Side-chain changes in a nanobody directed at RNA-free ribonuclease P

The target is RNA-free ribonuclease P from Archaeoglobus fulgidus: MRQRFVLDTTAITDAGLRIKEGYESLCESAAEVLDLIALARLKLDISCYIPYPSVYTELTSFLKRYGCDEEIFTKLDTWLVKKTPNRYEVKIPAAIFYEYIITVRQKMNRGRRLAEEYILESSAITAKLEDKSKIEEEIGALISKFRDKYRAVMRQGILDSAPDLDVLLLAKELEAGVVSSDAGIRKWSERLGLRFVEAAKFPRMLKEYLKLMGSKDIVGWFESEED

The starting binder is a nanobody, numbered sequentially along its chain: EVQLVESGGGVVQPGGSLRLSCAASGFTFKTYFMYWYRQAAGIERELIASILSSGLIMYVDSVKGRFTISRDNSENTMYLQMNSLRAEDTGLYYCTAVNVLYIKSPSDLKQYWGQGTLVTVSS

All structures and effects on binding described here are predictions, not measurements, and may be mistaken.

Leu56His/Val100Tyr/Lys110Arg ranks far lower than the starting sequence, which remains the template, the best design so far. In the template, Leu56 in CDR2 lies against target Glu32, Leu36 and Lys207, while Val100 in CDR3 rests on target Trp79 and hydrogen-bonds to it through the backbone. Lys110 only grazes the target. The variant cannot be placed reliably, perhaps because two fitted aliphatic side chains give way to rings.

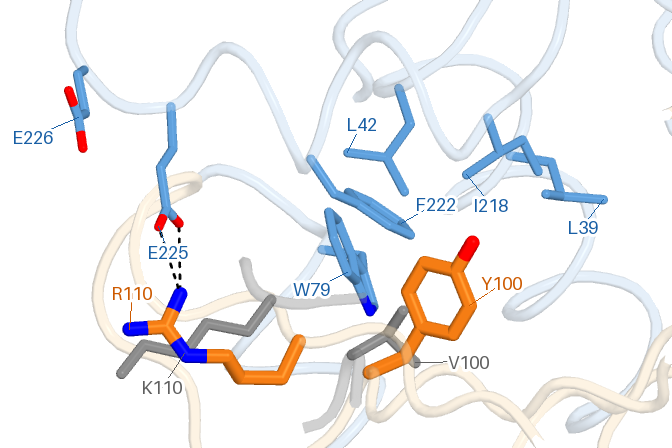
Val100Tyr and Lys110Arg near target Leu42, Trp79 and Glu225, with old side chains in gray, new ones in orange and target residues in blue. Here and below, any dashes link polar atoms that lie close in one sampled model; the description keeps to bonds found in a majority of the models.

Tyr102Asn/Pro106Leu, both in CDR3, ranks higher and becomes the template. Tyr102 leans on target Thr74, whereas Asn102 makes a backbone hydrogen bond to target Thr78. Pro106 meets target Leu42, whereas Leu106 reaches target Arg41, Trp79 and Phe222. The longer hydrophobic side chain plausibly suits this partly aromatic patch, although the credit cannot be divided between the changes.

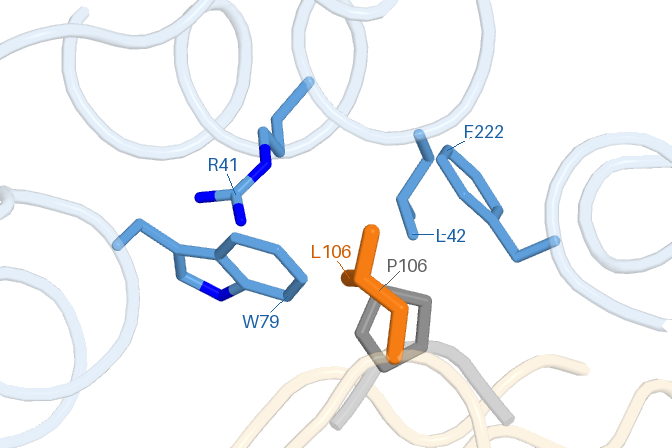
Pro106Leu with target Arg41, Leu42, Trp79 and Phe222.

With Lys104Arg/Ser105Gly the ranking is essentially unchanged, and the template is kept. Neither CDR3 position holds a lasting contact with the target, before or after. Nearby, Asn102 loses its bond to target Thr78 and Leu106 leaves target Arg41, while Ser53 gains a backbone hydrogen bond to target Asp35, which may compensate.

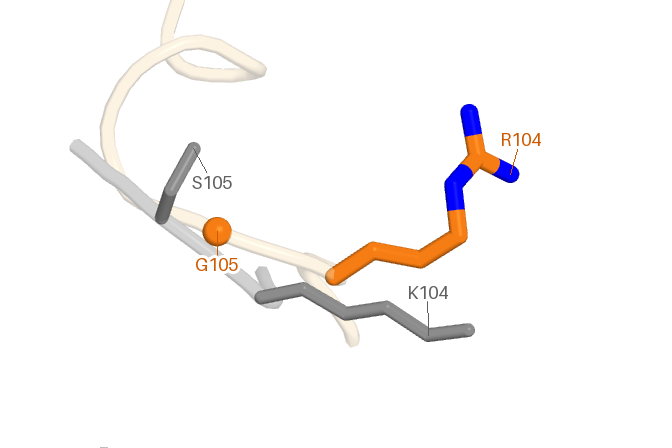
Lys104Arg and Ser105Gly, with no target residue near enough to draw.

Lys30Ser/Asn102Gln ranks lower. Position 30 in CDR1 only brushes target Glu71 with either side chain. Gln102, one methylene longer than asparagine, lacks the backbone bond to target Thr78 and finds no stable replacement. The binder shifts, parting Ile103 from target Trp79 and Leu106 from target Arg41. New framework contacts, including a salt bridge from Arg45 to target Glu223, apparently do not offset the loosening of CDR3.

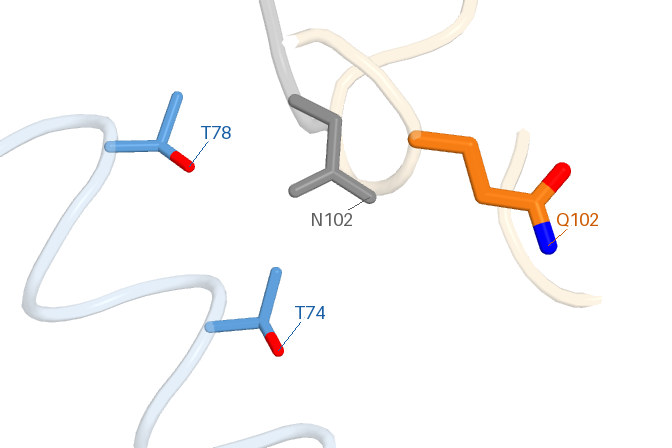
Asn102Gln beside target Thr74 and Thr78.

The design Lys30Ile/Gln111Leu ranks lower than the template. Ile30 is as marginal to target Glu71 as the lysine. In CDR3, Gln111 lies against target Ile218 and Val219 and hydrogen-bonds to the backbone of the former, whereas Leu111, with no polar side-chain group, settles on target Phe222. The loss of that bond, and of the one between Asn102 and target Thr78, may explain the decline.

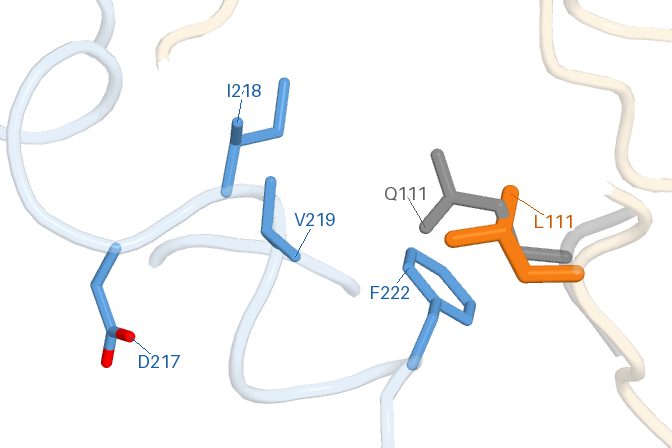
Gln111Leu with target Asp217, Ile218, Val219 and Phe222.

Phe33His/Leu106Trp ranks much lower. Phe33 in CDR1 covers Asp35, Ala38 and Leu39 on a target helix, and the smaller, more polar histidine retains only the first. Trp106 keeps target Trp79 and Phe222 and trades target Arg41 for Leu42, but Val100 loses both its packing and its hydrogen bond with target Trp79. Poorer coverage of the helix and crowding by the indole could each contribute.

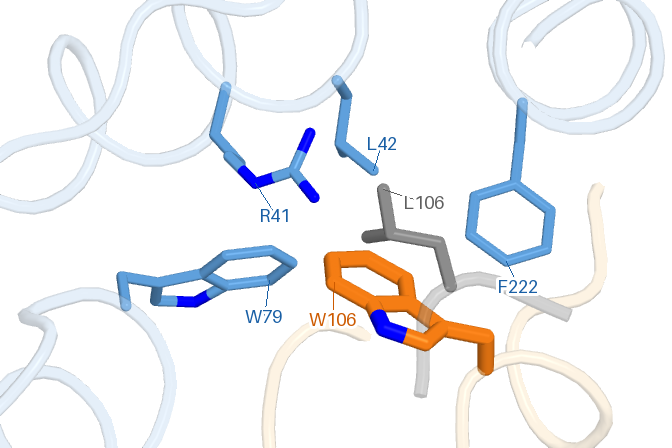
Leu106Trp among target Arg41, Leu42, Trp79 and Phe222.

For Phe33Trp/Ser54Asn the ranking is far lower, and no dependable binding arrangement emerges. In the template, Ser54 in CDR2 nestles against target Ala31, Glu32 and Asp35, bonding to the aspartate through both backbone and hydroxyl. Phe33 touches the same aspartate, so there may be too little room on this helix for the larger replacements.

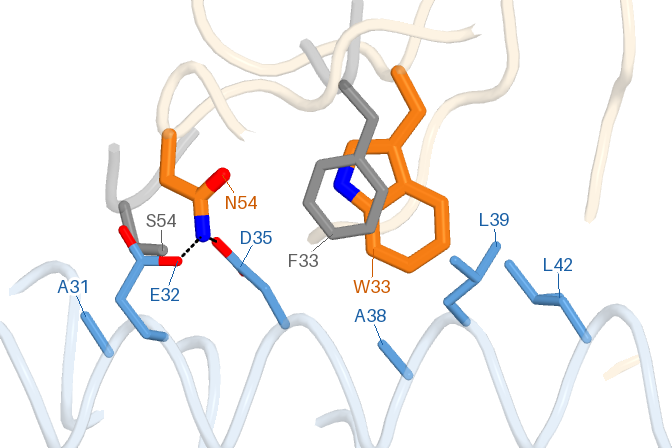
Ser54Asn and Phe33Trp with target Ala31, Glu32, Asp35, Ala38 and Leu39.

Ser54Asn/Leu109Tyr also ranks far lower, with the binder's position again uncertain. The design removes the serine hydroxyl that bonds to target Asp35 and puts a bulky ring where Leu109 in CDR3 meets target Leu42. Two large declines sharing Ser54Asn cast suspicion on that change, though it is never tested alone.

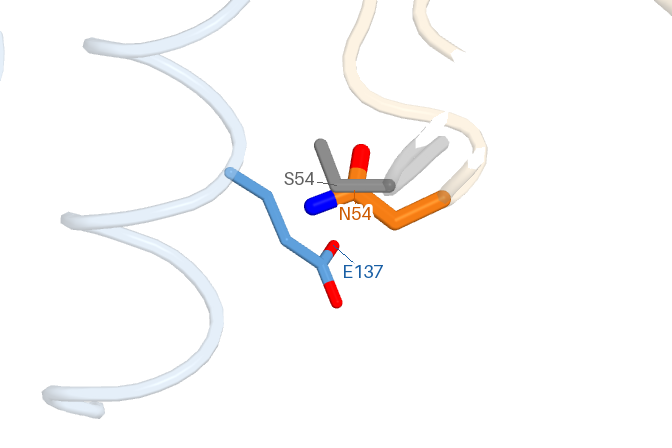
Ser54Asn with target Glu137, the old binder superimposed on the new pose.

Thr31His/Leu109Val ranks higher and is carried forward as the template. Thr31 in CDR1 scarcely reaches target Glu71, but His31 lies against it and forms a hydrogen bond, as befits an imidazole next to a carboxylate. The shorter Val109 preserves the contact with target Leu42, and Leu106 additionally meets target Trp221. The gain could come from the new bond, an easier fit of CDR3, or both.

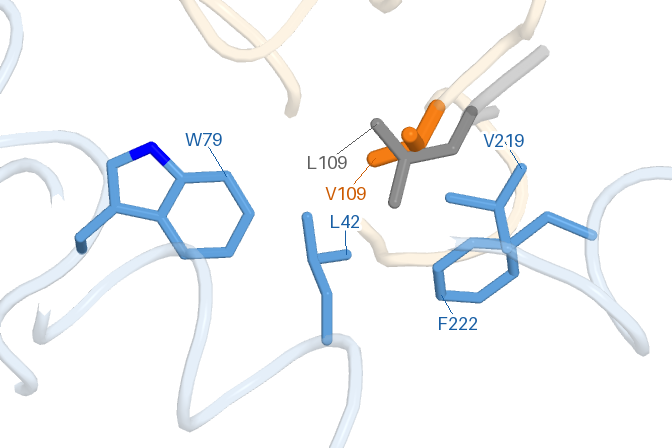
Leu109Val with target Leu42, Trp79, Val219 and Phe222.

Val100Ile/Leu106Ile ranks about level with the new template and is not retained. Ile100 keeps both interactions with target Trp79 and adds contact with target Lys75. Ile106 holds target Arg41 and Trp79 but exchanges target Trp221 and Phe222 for Leu42. The binder moves, and its framework Leu47 gains contacts around target Asp217 as binder Tyr35 and Tyr37 lose theirs. Both changed positions seem to tolerate a similar aliphatic residue.

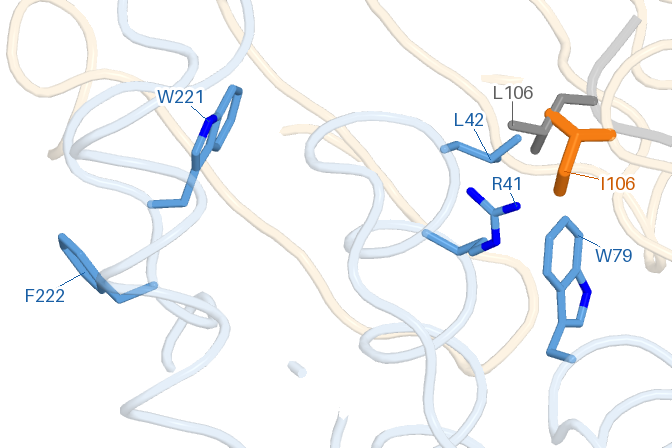
Leu106Ile among target Arg41, Leu42, Trp79, Trp221 and Phe222.

The combination His31Ser/Asn102Tyr/Val109Leu ranks far lower. Ser31 loses the hydrogen bond to target Glu71, and Tyr102 returns to target Thr74 without the backbone bond to target Thr78. Ser53 also loses a bond to target Asp35. Leu109 touches target Trp79 and Val219 as well as Leu42, but this broader hydrophobic contact appears not to repay the polar losses.

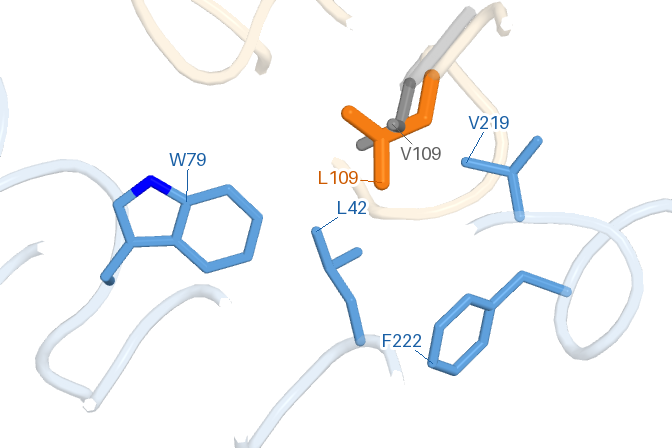
Val109Leu beside target Leu42, Trp79, Val219 and Phe222.

Ile57Arg/Val98Gln leaves the ranking much as it is, and the template stands. Ile57 in CDR2 has no persistent partner, and Arg57 merely skims target Ser224. In CDR3, Val98 grazes target Val219, while Gln98 grazes target Leu42 and Lys43. The binder shifts, bringing Phe33 onto target Leu39 and parting Tyr35 and Tyr37 from target Ile218. Both changed positions appear peripheral to the interface.

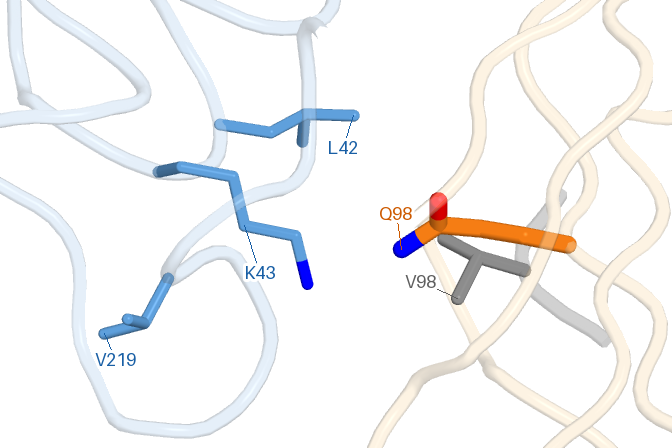
Val98Gln with target Leu42, Lys43 and Val219.

His31Thr/Leu106Pro/Val109Leu, which restores three starting residues, ranks lower. Thr31 gives up the bond to target Glu71. Pro106 touches target Glu225 in place of the Arg41, Trp79, Trp221 and Phe222 patch, and residue 109 moves from target Leu42 to Phe222. The result supports the three template residues as a group without separating their effects.

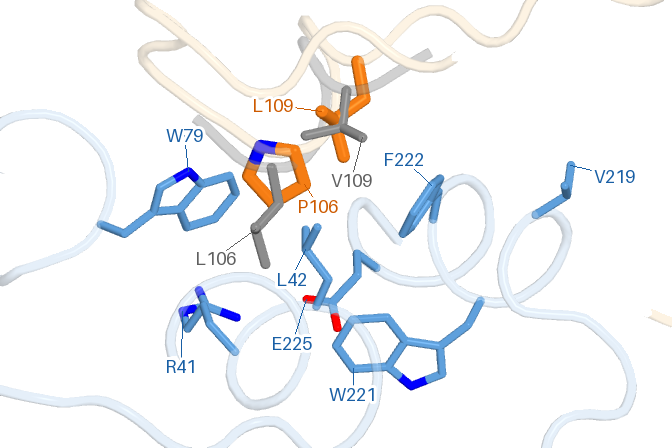
Leu106Pro and Val109Leu with target Arg41, Leu42, Trp79, Phe222 and Glu225.

Ile57Arg/Asn102Gly ranks on a par with the template and does not replace it. Position 57 makes no steady contact with either side chain. Gly102 keeps the backbone hydrogen bond to target Thr78, so the asparagine amide seems dispensable. Since the bond is absent with glutamine and tyrosine, a small residue may simply let the loop approach the helix.

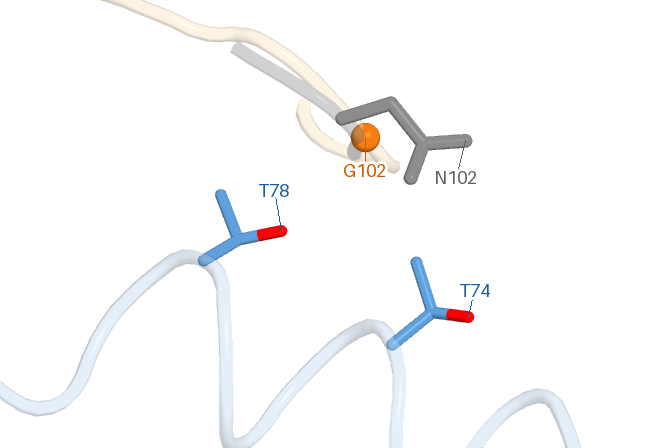
Asn102Gly beside target Thr74 and Thr78.

With Val109Ile/Lys110Pro the design ranks far lower, and its placement on the target is unreliable. In the template, Val109 rests on target Leu42 and Lys110 has no lasting partner. Proline restricts the backbone and removes an amide hydrogen, so it could distort CDR3 even from a position outside the interface, though a contribution from the larger isoleucine cannot be excluded.

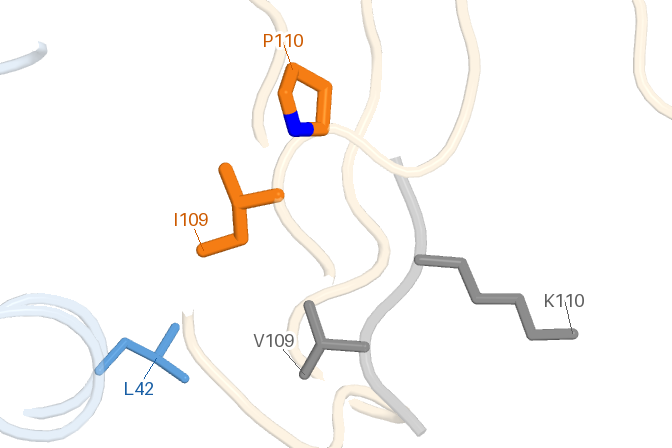
Val109Ile and Lys110Pro with target Leu42, the old binder superimposed on the new pose.

His31Thr/Asn102Gly/Ile103Pro probably ranks lower. Thr31 again lacks the bond to target Glu71. Ile103 lies against target Thr78 and Trp79, whereas Pro103 keeps only the threonine, and Leu106 also leaves the tryptophan. Gly102 now only brushes target Thr74 and Thr78. Because glycine holds the backbone bond in an earlier design, the neighbouring proline may be reshaping the loop.

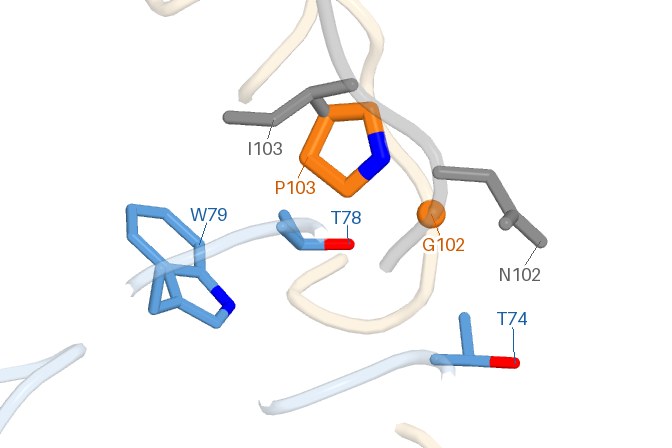
Ile103Pro and Asn102Gly with target Thr74, Thr78 and Trp79.

Phe33Asn/Leu106Tyr ranks much lower and yields no trustworthy complex. A short polar side chain replaces the ring lying on target Asp35 and Ala38, while a phenol replaces the leucine among target Arg41, Trp79, Trp221 and Phe222. Every design replacing Phe33 falls sharply, as do both with an aromatic residue at 106, but the pairing of changes leaves the cause open.

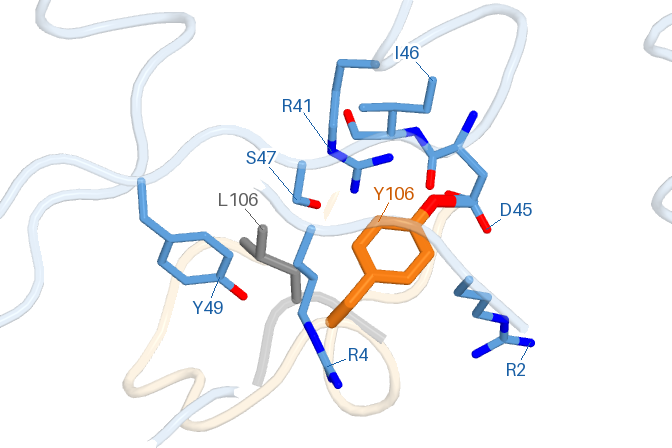
Leu106Tyr with target Arg41, Asp45, Ile46 and Tyr49, the old binder superimposed on the new pose.

Ile57Arg/Met58Leu/Val98Gln ranks higher and becomes the template. Met58 in CDR2 hardly reaches target Leu39, whereas Leu58 sits against target Leu36 and Lys207. Arg57 has no stable partner, and Gln98 only skims target Leu42. The binder shifts, with Phe33 gaining target Leu39 as contacts with target Ile218 and Trp221 lapse. Since Ile57Arg/Val98Gln alone makes little difference, Met58Leu is the likely source of the gain, perhaps because its branched side chain extends the hydrophobic contact made by binder Leu56.

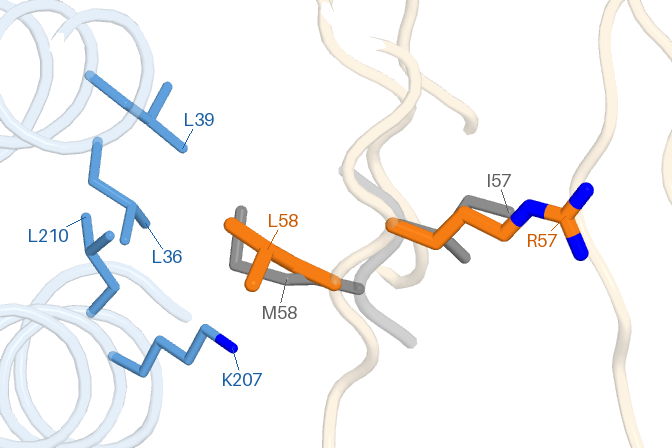
Met58Leu and Ile57Arg with target Leu36, Leu39, Lys207 and Leu210.

This last template is the best design overall and ranks far higher than the start, with a confidently predicted interface. It carries Thr31His/Ile57Arg/Met58Leu/Val98Gln/Tyr102Asn/Pro106Leu/Leu109Val, and its sequence is: EVQLVESGGGVVQPGGSLRLSCAASGFTFKHYFMYWYRQAAGIERELIASILSSGLRLYVDSVKGRFTISRDNSENTMYLQMNSLRAEDTGLYYCTAQNVLNIKSLSDVKQYWGQGTLVTVSS

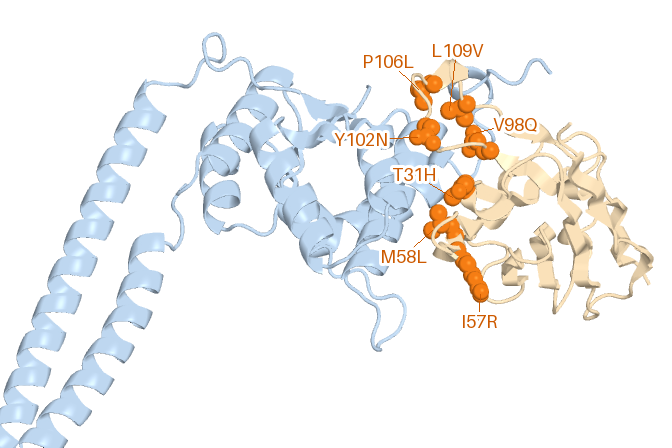
The final complex, with the target in pale blue, the binder in pale orange and side chains that differ from the start as orange spheres.

The predictions favor a binder that combines a polar anchor at target Asp35 with hydrophobic side chains of moderate size. Binder Ser53 and Ser54 supply hydrogen bonds to the aspartate, Phe33 and Leu52 cover the helix around it, and leucines at 56 and 58 lie on target Leu36 and Lys207. In CDR3, aliphatic residues at 100, 103 and 106 surround target Trp79, and a compact valine at 109 meets target Leu42. Histidine at 31, against target Glu71, and a small residue at 102 also appear preferred, although their hydrogen bonds do not persist in the final model. Positions 57, 98, 104 and 105 tolerate the changes tried. The changes to avoid, all judged in combination with others, are rings at 56, 100, 106 or 109, replacement of Phe33, Ser54 or Gln111, a long side chain at 102, and proline at 110 or probably at 103.